Changes to a nanobody against a LexA DNA-binding domain

The surface this nanobody covers is mostly helical, with charged side chains, many of them acidic, set among methionines and tyrosines. It belongs to a LexA repressor DNA-binding domain-containing protein from Paenibacillus. All structures and changes in binding described here are computed, and none has been measured.

Target sequence: MERLSRRQEEAFQAIKEYFRDNGYPPTSRELGDMMGIASSSTAHGYLERLEKKGYIKRTSSTPRGIKILKEVDYFGE

Starting nanobody: QVQLVESGGGLVQAGGSLRLSCAASGSISNGLRMGWYRQAPGKQRELVAAIYRSGIIRYADSVKGRFTLSRDNAKNTVYLQMNSLKPEDTAVYYCNVFRFRRYWGQGTQVTVSS

Here is the predicted structure of the unmutated complex.
Amino acid sequence: MERLSRRQEEAFQAIKEYFRDNGYPPTSRELGDMMGIASSSTAHGYLERLEKKGYIKRTSSTPRGIKILKEVDYFGE
Amino acid sequence: QVQLVESGGGLVQAGGSLRLSCAASGSISNGLRMGWYRQAPGKQRELVAAIYRSGIIRYADSVKGRFTLSRDNAKNTVYLQMNSLKPEDTAVYYCNVFRFRRYWGQGTQVTVSS
Repeated sequence: MERLSRRQEEAFQAIKEYFRDNGYPPTSRELGDMMGIASSSTAHGYLERLEKKGYIKRTSSTPRGIKILKEVDYFGE
Repeated sequence: QVQLVESGGGLVQAGGSLRLSCAASGSISNGLRMGWYRQAPGKQRELVAAIYRSGIIRYADSVKGRFTLSRDNAKNTVYLQMNSLKPEDTAVYYCNVFRFRRYWGQGTQVTVSS
């Protein structure tokens, strides 16, 4: 498993937390709100990096098309 | 590592007010989400109010207009002002901060009598 940067790890954990609370994944805007990122292109960049590193898969046909591919405990540093 | 200490709970009559405080041992200004959850007996823990890093605040529909969440970063403290309390608000209220993992307080009991 390729290592994440600190901010990429925050993004991945935020996606998992949002899913835990809601039963569906966040949009890129909602991810940005959690992370304090105003730019949608920046939020999409985190999603792209997570996908390239094998943590998620995105379906471009749906706005909530994030699939979590890696299960890591909240304490799994 | 963050430790959370809640205060301000208690017994109050319907229509009354309470103010909950949650003091943190570490900086909470950089948490991705911080706020309050509550759990009534026999029910699942539910979100009451949360503030995200962007400053956006979200409330459960059942508390909108009655509860106000605020954050004082200088004191590492979040507050929940609860007005117009109803018996349905009776629950244990838990402070929560999320960054990489969830940090929970021990909970404070809020009881609203009719």

Positions run sequentially along each chain, without an antibody numbering scheme. Every change is made in the binder, and each mutant is built on and compared with the reference, the best design so far.

Mutant 1. The change is I to V at position 56, in CDR2. The starting design has no reliable pose, so the isoleucine's contacts are unknown. Predicted affinity comes out ahead, and this mutant becomes the reference. V56 rests against target D33. Valine keeps the branched shape with one carbon fewer, which may fit more easily here.

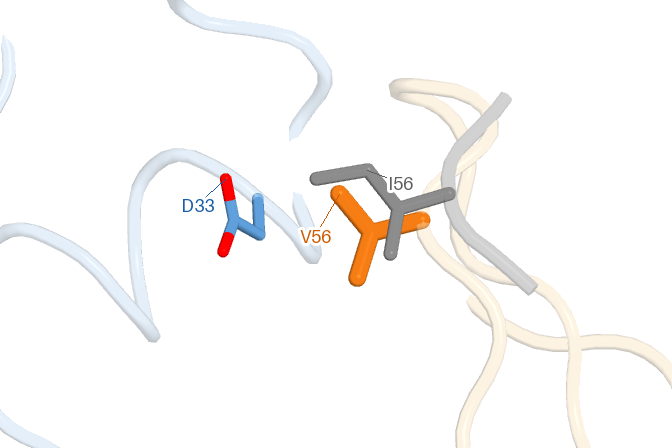
I to V at position 56 beside target D33, with the old side chain gray, the new one orange and target residues blue. These views use one predicted model apiece and draw its polar contacts as dashes; the description keeps to bonds found in a majority of the models.

Mutant 2. The change is Y to F at position 103, in CDR3, where the tyrosine makes no steady target contact. The model flags this as possibly neutral for affinity, and the reference stays. F103 makes no steady contact either, though binder Y37 now meets target D21. The hydroxyl appears dispensable.

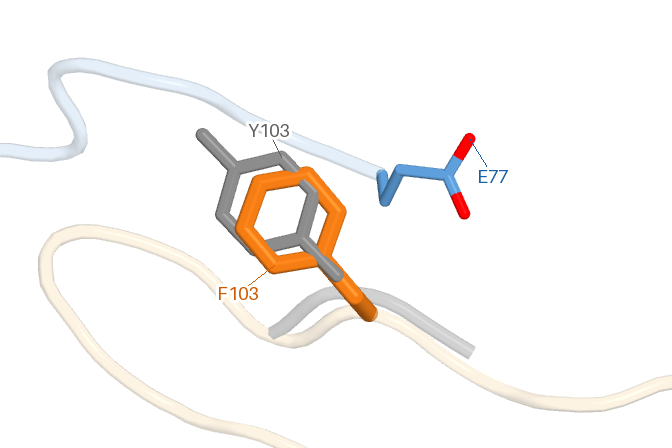
Y to F at position 103, with target E77.

Mutant 3. The changes are R to L at position 53, R to F at 101 and R to Y at 102. In CDR2, R53 forms a salt bridge with target E10, hydrogen-bonds to the M35 backbone, and lies against M35 and G36, near R7. In CDR3, R101 touches target Y74 and binds E77, while R102 bridges to target E17 and D21 beside R20. The changes render the binder far less potent in the prediction and are dropped. No reliable pose remains. Removing three positive charges that face acidic partners is a likely cause, though their shares are unknown.

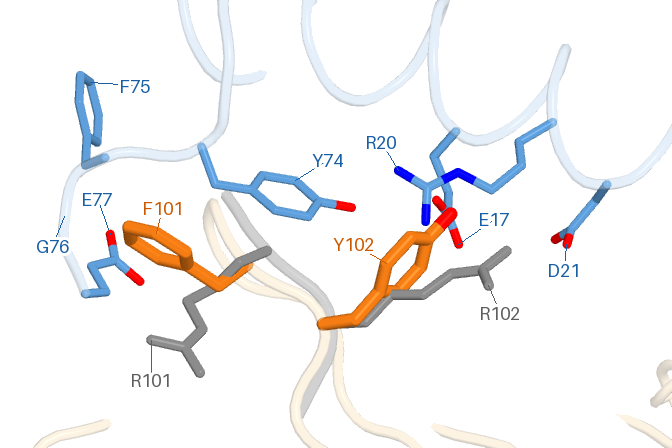
R to Y at 102 and R to F at 101, overlaid on the reference pose near target E17, R20, D21, Y74 and E77.

Mutant 4. The change is Y to L at position 52, in CDR2, where the ring lies against target D33 and M34. Computed affinity comes out far behind the reference, which stays. The model cannot place the mutant with confidence. Leucine is also hydrophobic, so the site probably needs something more particular to tyrosine, such as its reach or flat face.

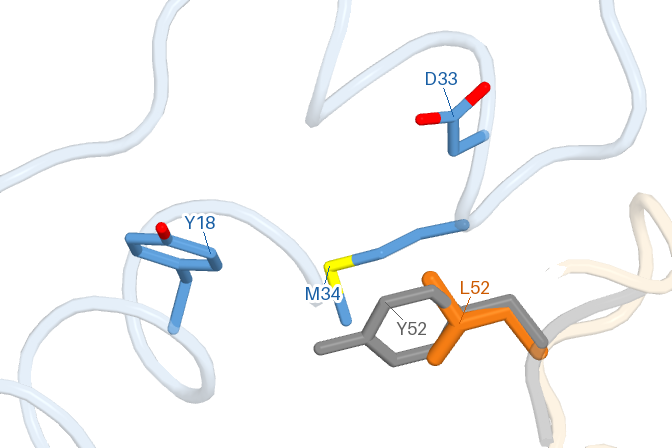
Y to L at position 52, overlaid on the reference pose near target Y18, D33 and M34.

Mutant 5. The change is R to H at position 53, the arginine that reaches target E10, M35 and G36. The model flags a possible large affinity loss, and R53 is kept. No dependable pose emerges. Histidine is shorter and mostly uncharged, so it probably cannot span the same partners. This change alone shows how sensitive the position is.

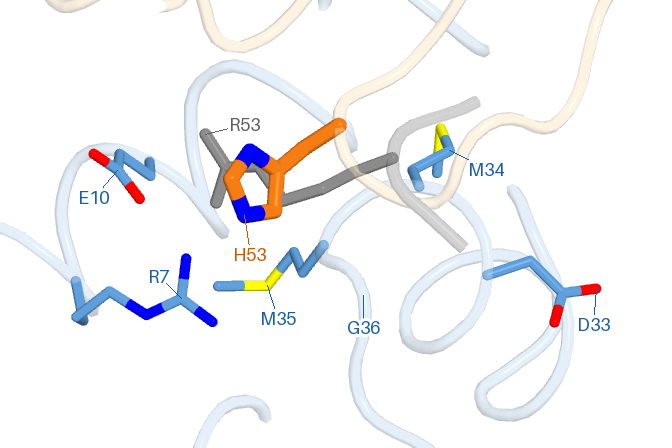
R to H at position 53, with target R7, E10, M35 and G36.

Mutant 6. The changes are R to A at position 33, F to Y at 98 and Y to E at 103. R33, in CDR1, forms salt bridges with target E17 and D21. F98, in CDR3, sits on target Q13, A14 and E17, and Y103 has no steady partner. The set is predicted to render the binder far less potent and is discarded. The pose becomes uncertain. Lost salt bridges, an extra hydroxyl and a new negative charge facing an acidic target could each contribute.

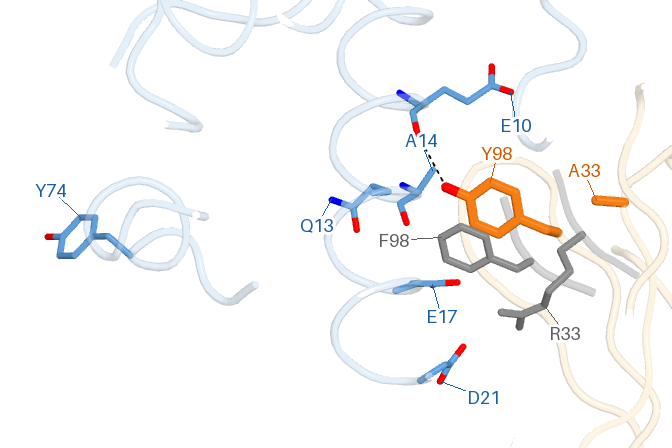
F to Y at 98 and R to A at 33, with target Q13, A14, E17 and D21.

Mutant 7. The changes are L to Y at position 32, in CDR1, and F to T at 98. L32 touches target E10, and F98 covers target Q13, A14 and E17. Modelled affinity falls far behind, so the reference stands. There is no convincing pose. Tyrosine may crowd one site while threonine underfills the other, but the effects cannot be separated.

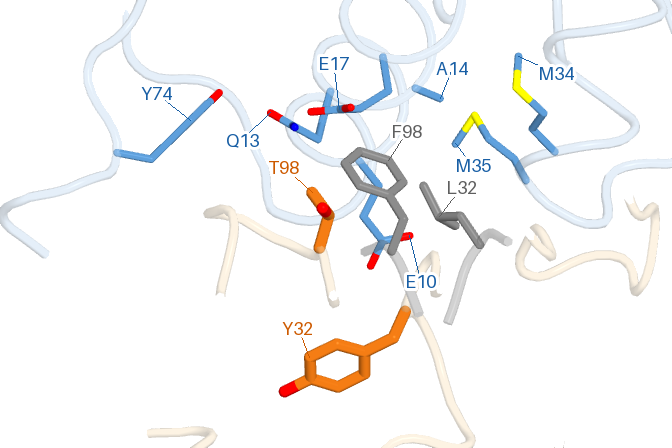
F to T at 98 and L to Y at 32, with target E10, Q13, A14 and E17.

Mutant 8. The changes are R to K at position 33 and Y to S at 103. R33 pairs with target E17 and D21, while Y103 has no steady contact. The model flags a possible large affinity gain, and both changes enter the reference. K33 keeps both salt bridges, and S103 remains without a steady partner. The contacts do not explain the gain, and neither change can be credited alone.

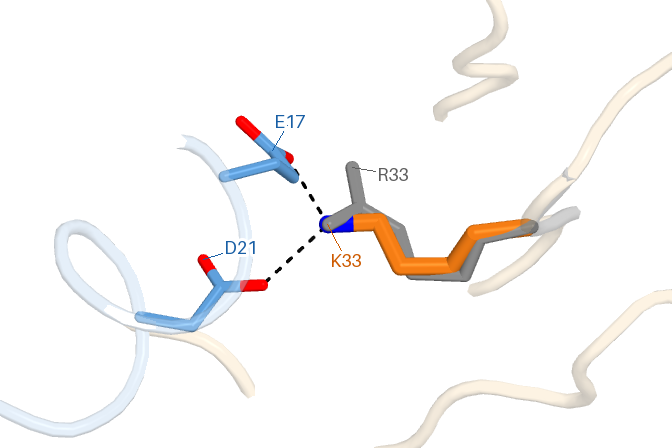
R to K at position 33, with target E17 and D21.

Mutant 9. The change is L to E at position 32, where the leucine lies against target E10. This renders the binder far less potent in the model, and L32 stays. The mutant has no reliable pose. A carboxylate beside the target's glutamate would be repelled, and it also replaces a nonpolar contact.

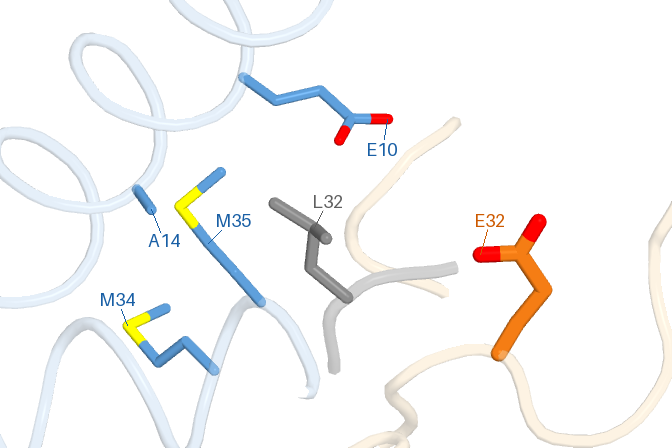
L to E at position 32, overlaid on the reference pose near target E10, A14, M34 and M35.

Mutant 10. The change is R to L at position 99, in CDR3. R99 forms a salt bridge with target E10 but also lies near the positive target R6. Predicted affinity comes out about even, and the reference is unchanged. L99 only grazes E10, while binder F100 picks up target Q13. Relief from repulsion and the added contact may offset the lost bridge.

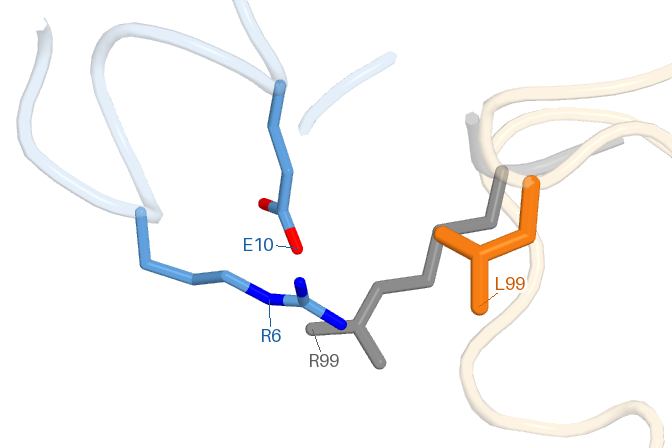
R to L at position 99, with target R6 and E10.

Mutant 11. The change is F to W at position 98, whose ring rests on target Q13 and E17 in the current reference. The model flags a possible large affinity loss, and F98 is retained. W98 touches both residues and target A14, but binder R53 loses its salt bridge to target E10. The larger ring may shift the binder on the helix, so an extra contact need not mean a better fit.

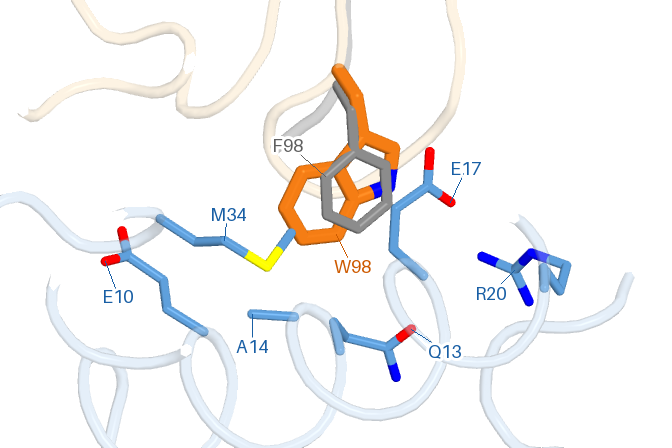
F to W at position 98, with target E10, Q13, A14 and E17.

Mutant 12. The changes are N to S at position 30, F to L at 100 and R to S at 101. N30, in CDR1, has no steady contact. F100, in CDR3, lies against target R6, E9, E10 and Y74, and R101 now touches target F75. The prediction makes the binder far less potent, and the set is dropped. S30 and L100 have no steady partners, S101 just brushes target R20, and binder R99 loses its bridge to target E10. This stretch of CDR3 seems to pull away.

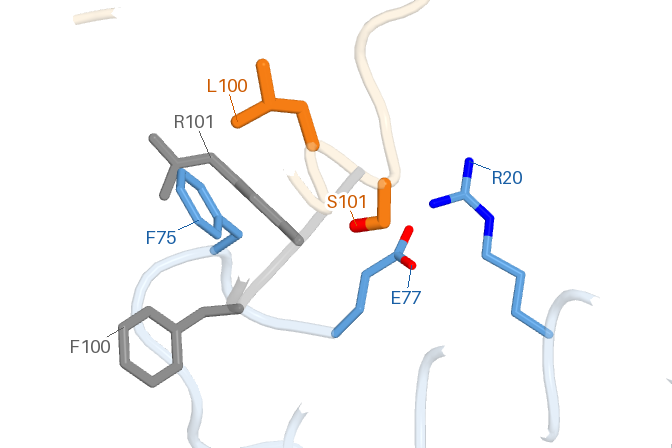
F to L at 100 and R to S at 101, with the old binder overlaid on the new pose near target R20, F75 and E77.

Mutant 13. The changes are N to S at position 30, G to Y at 31 and F to L at 100. The two CDR1 residues have no steady contacts, and F100 touches target R6, E9, E10 and Y74. Computed affinity comes out ahead, and all three changes join the reference. S30 and Y31 have no steady partners, while L100 trades target R6 for Q13. Binder L32 gains target M34 and M35, and binder R99 settles against target E10, although binder R53 loses its bridge there. Better packing may account for the gain. Mutant 12 shares two of these changes, so the difference lies in adding Y31, keeping R101, or both.

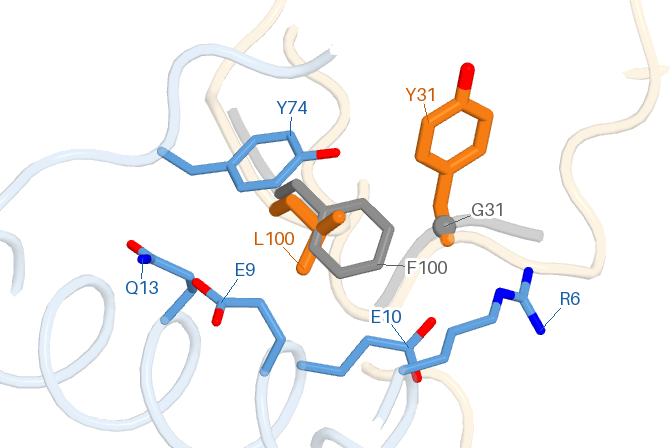
F to L at 100 and G to Y at 31, with target R6, E9, E10, Q13 and Y74.

Mutant 14. The changes are Y to N at position 52, R to K at 53 and L to Q at 100. Y52 covers target D33 and M34, R53 lies on target M35 and G36, and L100 touches target E9, E10, Q13 and Y74. The model flags a possible large affinity loss, and none is kept. No firm pose is found. All three changes plausibly weaken packing, and losing Y52 is enough by itself in mutant 4.

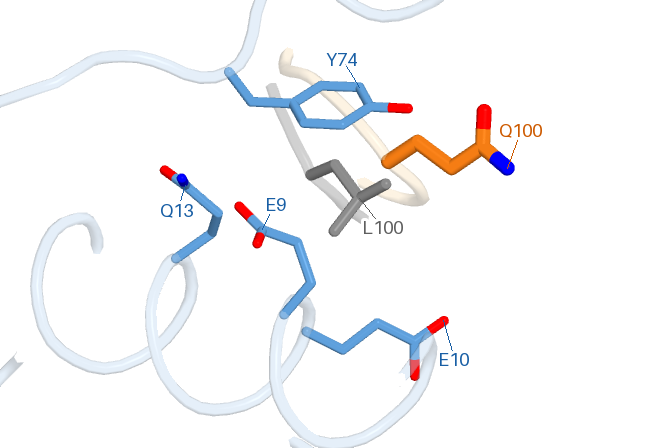
L to Q at position 100, overlaid on the reference pose near target E9, E10, Q13 and Y74.

Mutant 15. The changes are S to D at position 54, L to F at 100 and R to N at 102. S54, in CDR2, hydrogen-bonds to the backbone of target D33. L100 sits among target E9, E10, Q13 and Y74, and R102 bridges to target E17 and D21. The set is expected to render the binder far less potent, and the reference stays. The pose is unresolved. Earlier references carry F100, so suspicion falls more on placing an acid beside D33 and removing the R102 charge.

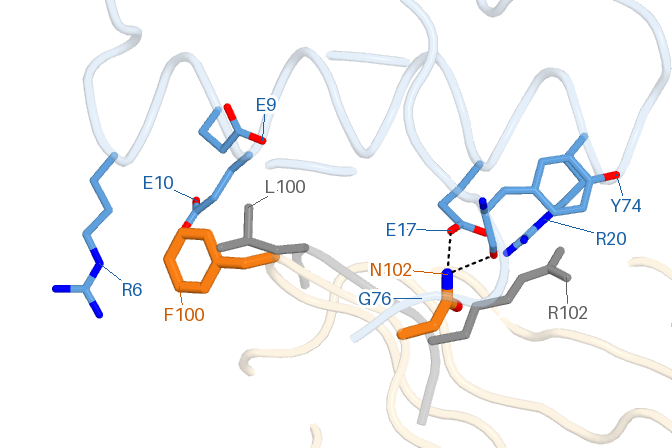
L to F at 100 and R to N at 102, with target E9, E10, E17, R20 and Y74.

Mutant 16. The change is F to I at position 98, where the ring spans target Q13, A14 and E17. Predicted affinity comes out far behind, and F98 stays. I98 reaches only E17. Binder L32 moves from target M34 to A14, and the salt bridge to target E10 passes from binder R99 to R53. With tryptophan also disfavored, the site seems to need phenylalanine's particular size and shape.

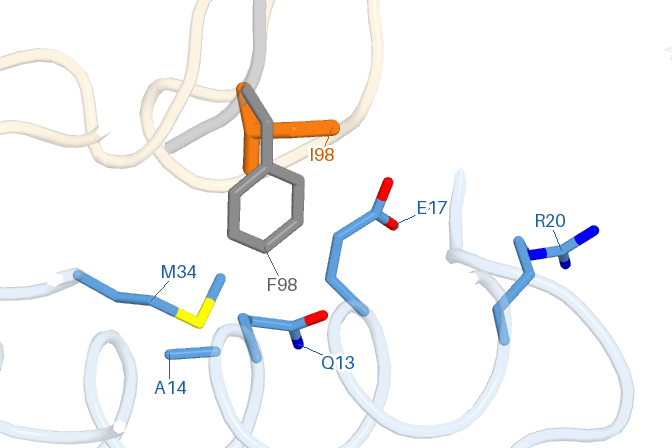
F to I at position 98, with target Q13, A14, E17 and M34.

Mutant 17. The changes are S to P at position 54, F to Y at 98 and L to M at 100. S54 holds the target D33 backbone, F98 covers target Q13, A14 and E17, and L100 touches target E9, E10, Q13 and Y74. The model flags a possible large affinity loss, and the set is dropped. No trustworthy pose results. Proline lacks a backbone NH and may distort CDR2, and Y98 also features in mutant 6, but neither is tested alone.

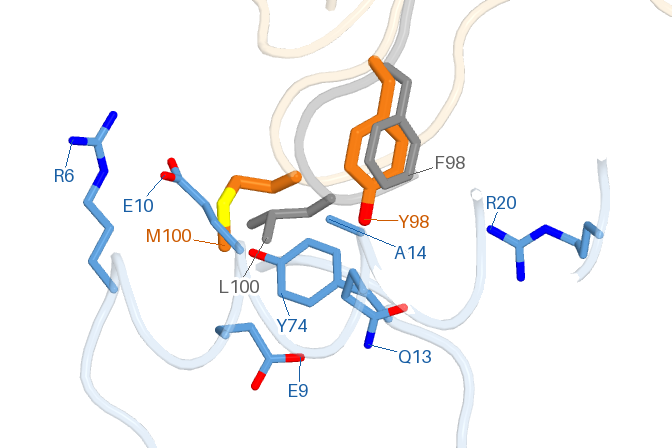
F to Y at 98 and L to M at 100, overlaid on the reference pose near target E9, E10, Q13, A14 and Y74.

Mutant 18. The changes are S to F at position 54, L to V at 100 and R to P at 101. S54 bonds to target D33, L100 lies against target E9, E10, Q13 and Y74, and R101 only skims target Y74 and F75. Together they render the binder far less potent in the calculation, so the reference holds. The model settles on no pose. Bulk at 54, shorter reach at 100 and a stiffened CDR3 are all possible causes.

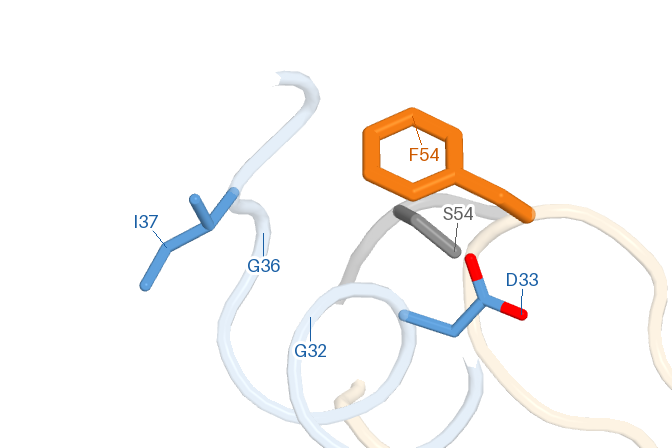
S to F at position 54, with target G32, D33, G36 and I37.

Mutant 19. The changes are F to N at position 98 and R to Q at 99. F98 rests on target Q13, A14 and E17, and R99 pairs with target E10. Modelled affinity comes out far behind, and neither change is kept. N98 hydrogen-bonds to E17 but leaves Q13 and A14, and Q99 has no steady contact. Binder L32 shifts from target E10 to Q13 and A14, and binder R53 regains its E10 bridge. Since position 99 tolerates leucine in an earlier reference, the missing ring is the likelier cause.

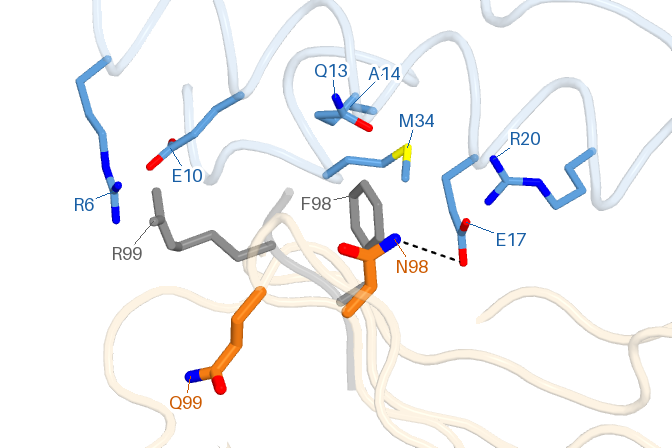
F to N at 98 and R to Q at 99, with target E10, Q13, A14 and E17.

The best design is mutant 13, which carries S30, Y31, K33, V56, L100 and S103. It has a confidently modelled interface and is predicted to bind far better than the start.

Final sequence: QVQLVESGGGLVQAGGSLRLSCAASGSISSYLKMGWYRQAPGKQRELVAAIYRSGVIRYADSVKGRFTLSRDNAKNTVYLQMNSLKPEDTAVYYCNVFRLRRSWGQGTQVTVSS

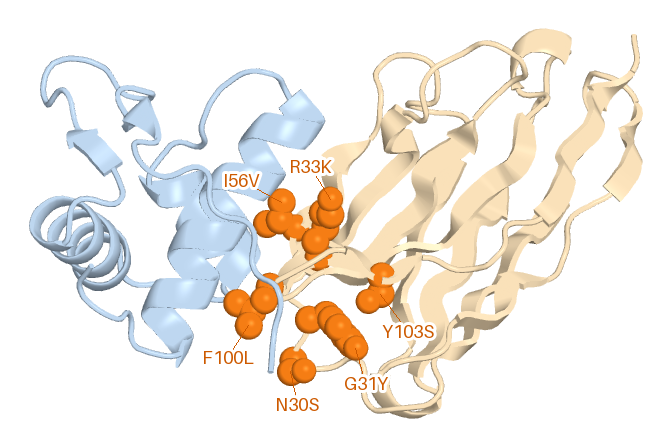
The final complex, with the target pale blue, the binder pale orange and side chains that differ from the start as orange spheres.

Against this target, the predictions favor positive charge facing E17 and D21, supplied by binder K33 and R102. Binder Y37 also hydrogen-bonds to that pair, with L47 against target D21 and R58 bonded to target Y18 and N22, though these three positions are untested.

They also favor closely fitted packing: phenylalanine at binder 98 over target Q13, A14 and E17, leucine at 32 against target E10, M34 and M35, and leucine or phenylalanine at 100 near target E9, E10 and Y74. In CDR2, they favor Y52 and V56 around target D33, and R53 along target M35 and G36. The small S54 holds the target D33 backbone, although its replacements appear only in combinations.

Binder positions 99 and 103 look more tolerant, and salt bridges to target E10 are a poor guide to predicted affinity. The predictions argue against acids near the target's carboxylates, against larger or smaller residues at 98, against shortening 52 or 53, and against stripping the charges that face E17 and D21.